# Mutations at a minibinder interface with YurZ

The target, YurZ, an alkylhydroperoxidase/carboxymuconolactone decarboxylase family protein from Micrococcales: MDHSERLRRLVLDVQPEDPPCASATPVSLDARTRCLVRFAALVAVDASSPSVRHEIDHAVSEGASAEDIVDVLEAIGPLVGRAKVVTAAPRVAIALGVDLDLLGEY

The starting 78-residue minibinder: PSDAEVRRFIRRIRRRVRRVQETGHADPEIVFIVTSFVLALPRWLPLGDASSSDIEFVMRQAQAEIELLERVAREAAA

Predicted structure:
Amino acid sequence: MDHSERLRRLVLDVQPEDPPCASATPVSLDARTRCLVRFAALVAVDASSPSVRHEIDHAVSEGASAEDIVDVLEAIGPLVGRAKVVTAAPRVAIALGVDLDLLGEY
Amino acid sequence: PSDAEVRRFIRRIRRRVRRVQETGHADPEIVFIVTSFVLALPRWLPLGDASSSDIEFVMRQAQAEIELLERVAREAAA
């Protein structure tokens, strides 16, 4: 199924007739990239900490690095606003096991 | 919100965190999250050109986290 038919189905809000094998629909984005896109979307919509944590863990399991995840936050910041990045950052740190050493910043 | 309201909010959140920590039931991840949020707020004062919607968003997030911190502590003490 080409991108035009996929878009038509999205416009019409129609589920594929054969979800498991919809005419060998090509997956252009690899699994790692799809996880990073989903993570960015969760930050943008103020998703819950468990949802964000789950998507970060999923991205790591698909080969995303800590640098990839931080790159996403920096890339979307101008679009979603710095408040959403500032609130996402400590959740990312916990998910990645990163110690930010913030205690001296008081 | 005014600069004064933001500063009062920060003091209130820090006091509530301290109270939960004194119970021995404070979830350290939630403490880290809410502390990080209130650490960010003073860097946007005075409000001048700073977006008040950004401040309000972070304050709402901190409020939700402190309420979660308190709820988890109450359940752990029960």

The site ran along the target's helical residues R82 to I94 and included nearby loops. Binder helix 2 lay against V86, P90, I94 and the loop bearing L100, L102 and Y106, while helix 3 faced D46, R82, A83, K84, T87 and R91. All structures and binding effects described here were computed, not measured. Mutations refer to the binder, and each design was compared with the parent sequence, the best design up to that point.

## Helix 3 and its target partners

E65R was predicted to destabilize the complex. The binder's E65 had formed a salt bridge with target R91, and arginine put a positive charge beside that residue instead. Attraction probably became repulsion, which a new hydrogen bond from binder Q61 to target D46 did not offset.

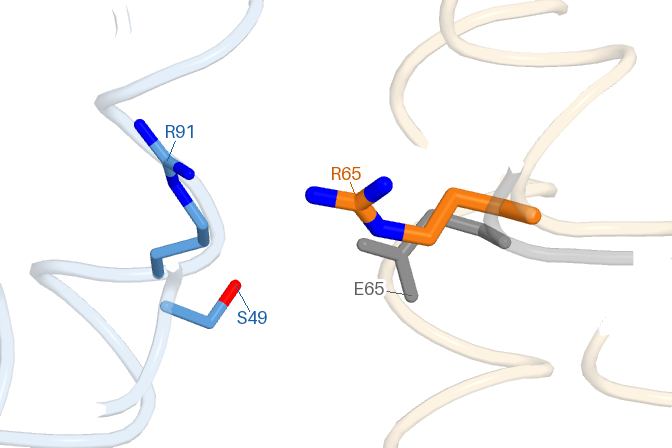
E65R near target S49 and R91, with the old side chain gray, the new one orange and target residues blue. These views use one predicted model apiece and draw its polar contacts as dashes; the description keeps to bonds found in a majority of the models.

Q61H was expected to help, and it became the parent sequence. Histidine kept the glutamine's packing against target T87 and added a hydrogen bond to target D46. Its rigid, polar ring may suit a position that combines packing with hydrogen bonding.

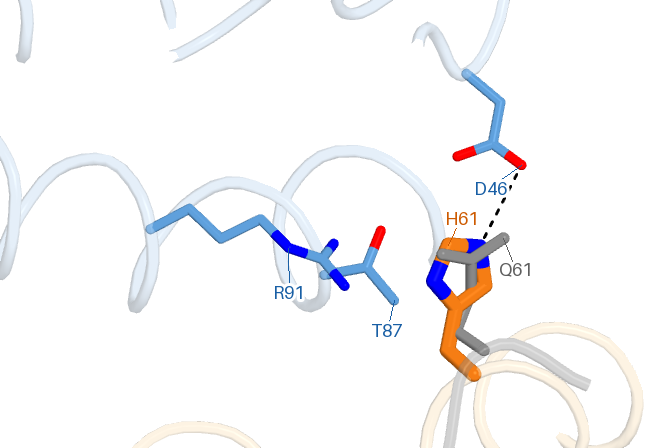
Q61H with target D46, T87 and R91.

F57V was predicted to destabilize the complex severely. The phenylalanine had spanned target D46, A83, K84 and T87, whereas valine reached only A83. Binder R60 and H61 made new contacts with D46, but these apparently could not make up for a short side chain that left K84 and T87 unengaged.

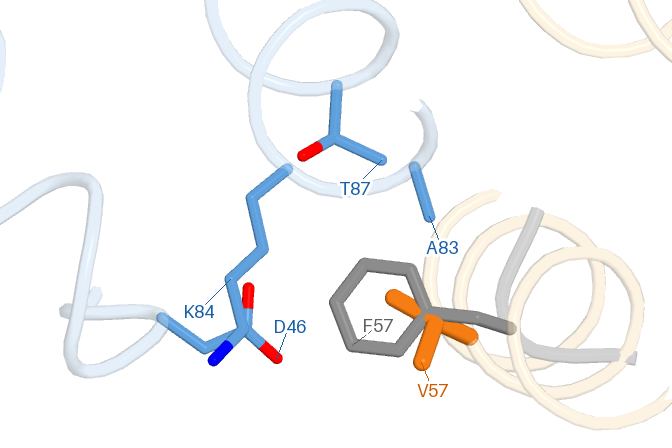
F57V with target D46, A83, K84 and T87.

W44Y+D54L+F57V was expected to hurt, though less than F57V alone. On helix 2, W44 had covered target R82, A83 and V86, but tyrosine only grazed V86. L54 traded target R82 for V86, and V57 again reached only A83. Contacts gained elsewhere, including a salt bridge from binder E29 to target R53, may have softened the loss.

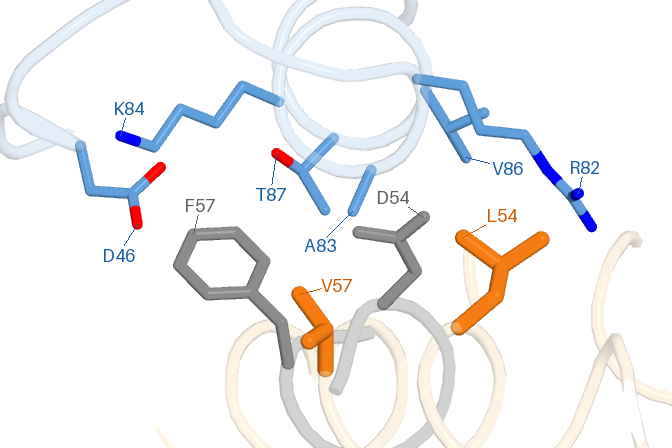
F57V and D54L with target D46, R82, A83, K84, V86 and T87.

## Helix 2 around target P90

For F32A+A40D+F57V, the prediction was a strongly destabilized complex, with no reliable binding arrangement. Binder F32 had covered a hydrophobic patch formed by target P90, A93, I94, L100 and L102, which alanine was presumably too small to fill. A40D also introduced a charge beside target V86. Since F57V was costly alone, neither of the others could be singled out.

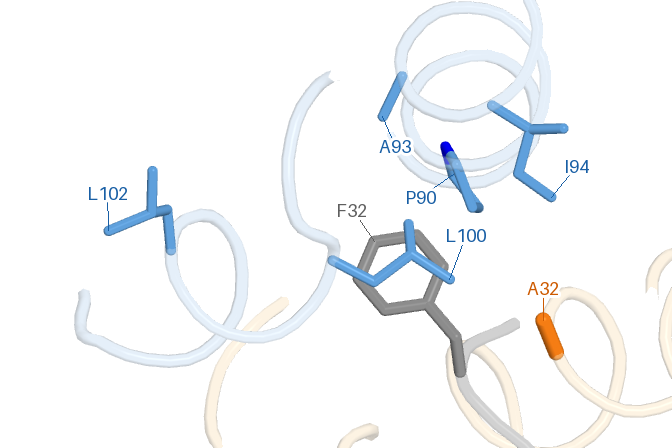
F32A with target P90, A93, I94, L100 and L102.

S36A left predicted stability about the same, and the parent sequence was kept. Serine and alanine both packed against target P90, suggesting that this contact did not depend on the hydroxyl.

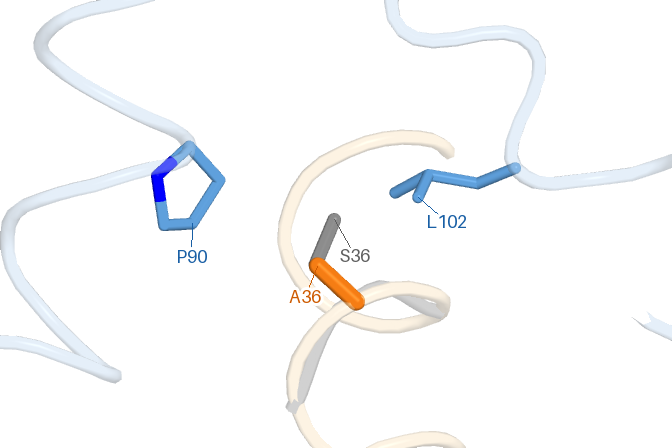
S36A with target P90 and L102.

## Around target R82, I94 and the C-terminal loop

D54E was expected neither to help nor to hurt. The longer acid on helix 3 kept the packing against target R82 and A83 and formed a salt bridge with R82. The cost of ordering a flexible side chain may have cancelled that gain.

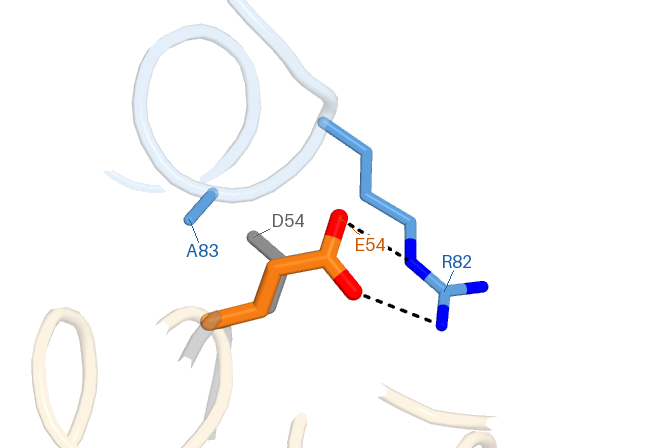
D54E with target R82 and A83.

R14E had no clear predicted effect. This helix 1 arginine had only brushed target Y106, and glutamate made no lasting contact, so the charge reversal probably had little to disturb.

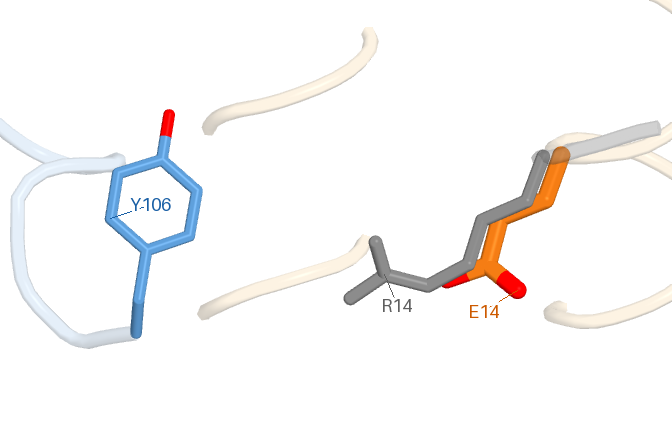
R14E with target Y106.

With I33V, the complex was predicted to be about as stable as before. The helix 2 isoleucine had packed against target I94, while valine lightly touched P90, R91 and I94. The position seemed to tolerate a slightly smaller hydrophobic residue.

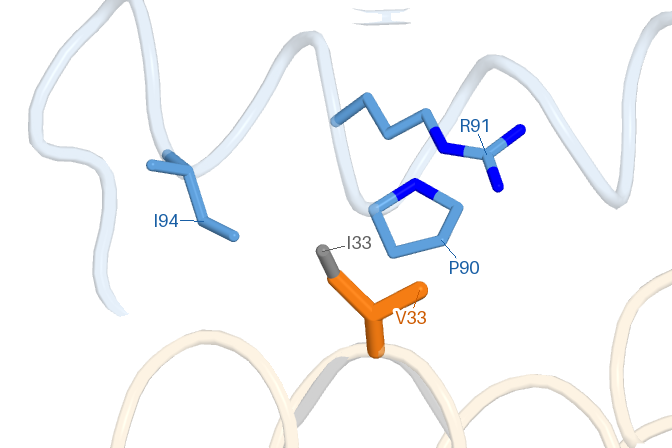
I33V with target P90, R91 and I94.

L39R was also predicted to be neutral. The helix 2 leucine had rested against target L102 and E105, whereas arginine met G104 and formed no salt bridge with E105. Binder F32 switched from target L102 to L103, hinting that this loop could adapt to different side chains.

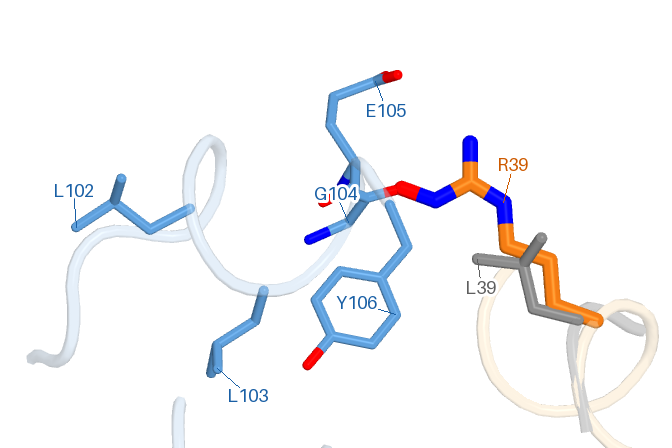
L39R with the target loop from L102 to Y106.

## Helix 2 and neighboring positions

E29V+F32Q+V58A was expected to hurt badly, and no convincing docked structure emerged. Binder E29 had packed on target I94, F32 on the hydrophobic patch and V58 on A83. Placing a polar amide against that patch was a plausible cause, but the other mutations could have contributed.

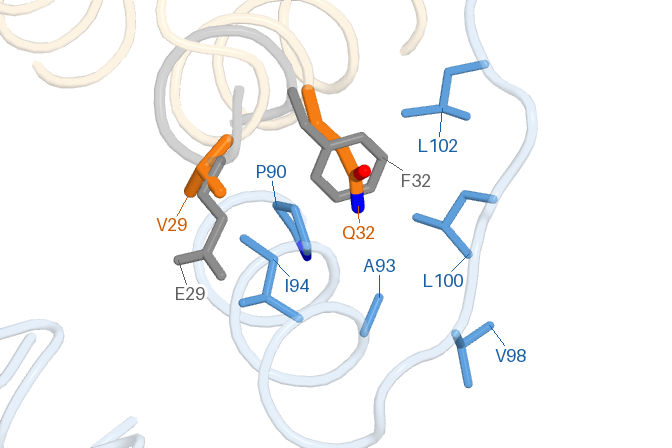
F32Q and E29V with target P90, A93, I94, V98, L100 and L102.

Q21E+V34I+P42E was predicted to stabilize the complex and was carried forward with Q61H as the new parent sequence. None of these positions, on helices 1 and 2, made persistent target contact before or after. Binder F32 gained target L103 and I33 gained P90 and R91, while L39 lost L102. Removing a proline may have steadied helix 2, but the contacts did not reveal which mutation mattered.

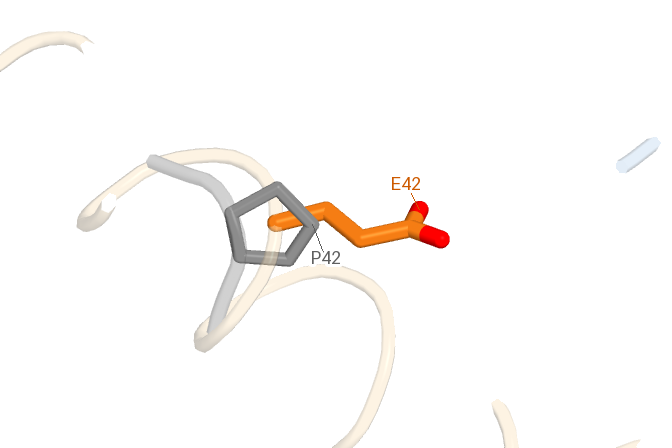
P42E, with no target residue close enough to be drawn.

## The binder loop and helices 2 and 3

D49Q made no appreciable difference to predicted stability and was not retained. This binder loop residue lost its salt bridge to target R82 but kept its backbone hydrogen bond to the same residue. The charge therefore appeared dispensable.

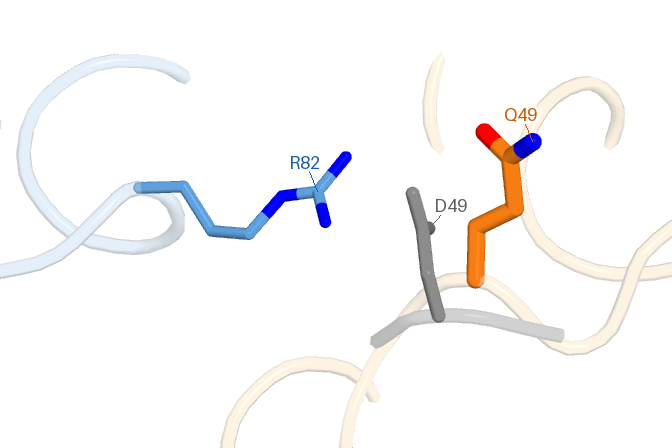
D49Q with target R82.

A large destabilization was predicted for A40W+D54V+V58N, whose position on the target could not be modelled with confidence. Binder A40 had packed against target V86, and D54 and V58 against A83. Tryptophan may have crowded a tight space, or asparagine may have suited the nonpolar contact poorly, but these effects were not separated.

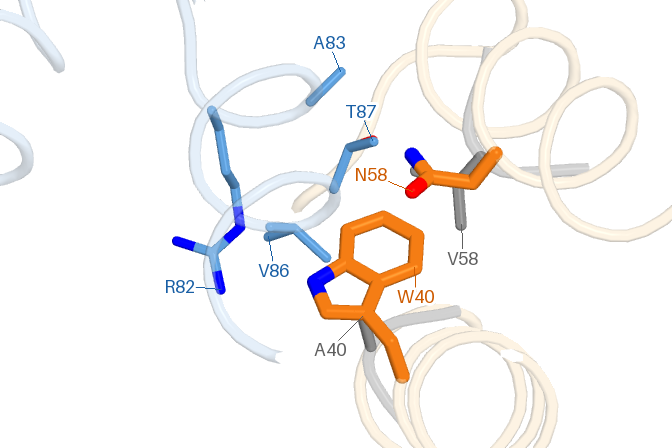
V58N and A40W with target R82, A83, V86 and T87.

T35Y was expected to leave binding essentially unchanged. Like the threonine on helix 2, tyrosine packed against target Y106, but binder L39 lost its own contact there. The larger ring seemed to redistribute the packing without improving it.

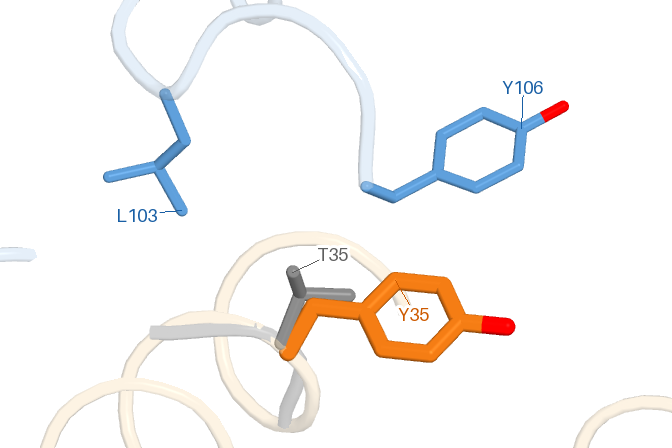
T35Y with target L103 and Y106.

F37L+V38I+F57E was predicted neither to stabilize nor to destabilize the complex, and the parent sequence stood. Binder F37 had packed on target T87 and P90, whereas leucine only skimmed V86 and T87. Position 38 stayed off the interface. E57 gave up packing on target D46 and T87 but kept A83 and formed a salt bridge with K84. That pairing may have supplied compensation that valine could not, although F57E was never tested alone.

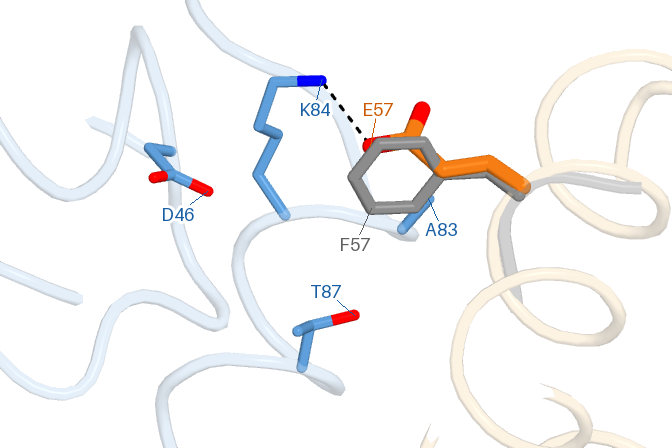
F57E with target D46, A83, K84 and T87.

F32L+S36D+L39I was expected to hurt greatly, yielding no dependable model of the complex. Binder F32 had covered the hydrophobic patch, S36 had lain against target P90, and L39 had packed on L103 and Y106. Reduced coverage by leucine and a charge pressed against P90 were both plausible causes, though no mutation was isolated.

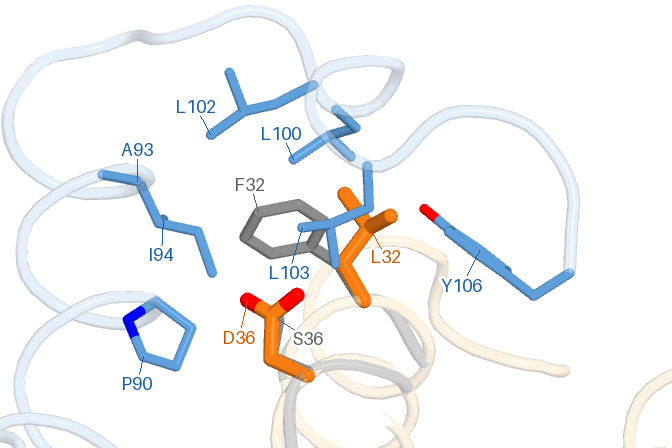
F32L and S36D, laid onto the earlier design's pose, with target P90, A93, I94, L100, L102, L103 and Y106.

## The final complex

The best design carried Q21E+V34I+P42E+Q61H. It was predicted to form a far more stable complex than the starting binder, with a confidently modelled interface in which H61 hydrogen-bonded to both target D46 and R91.

The final sequence: PSDAEVRRFIRRIRRRVRRVEETGHADPEIVFIITSFVLALERWLPLGDASSSDIEFVMRHAQAEIELLERVAREAAA

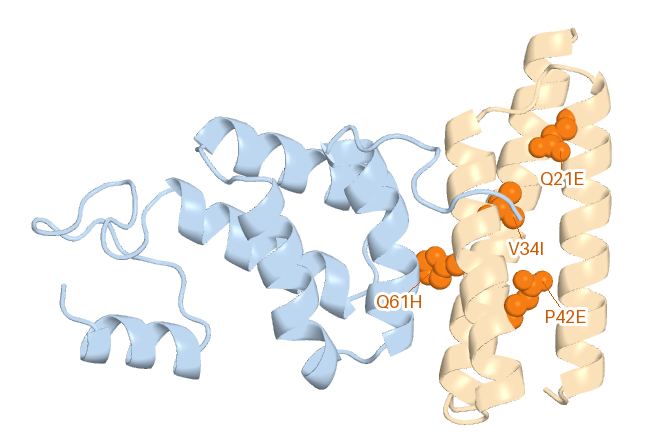
The whole final complex, with the target pale blue, the binder pale orange and side chains that differ from the start as orange spheres.

## What the target wants from a binder

On binder helix 3, the predictions favored histidine at 61 beside target D46 and T87, and an acid at 65 opposite R91. Position 57 appeared to need a side chain that engaged target K84, either phenylalanine through broad packing or possibly glutamate through a salt bridge. Valine at 57 and arginine at 65 were the clearest things to avoid.

On helix 2, the models favored F32 over the target's hydrophobic patch, small uncharged residues at 36 and 40 against P90 and V86, and W44 across R82, A83 and V86, with V58 on helix 3 also covering A83. Apart from the tolerance of alanine at 36, these preferences rested on combined mutations and were less certain, as was the individual value of E21, I34 and E42. Binder positions 14, 33, 35, 39, 49 and 54 tolerated the single mutations tried. The predictions argued against designs that shrank F32 or made it polar, or that put charge or bulk into the close contacts with target V86 and P90.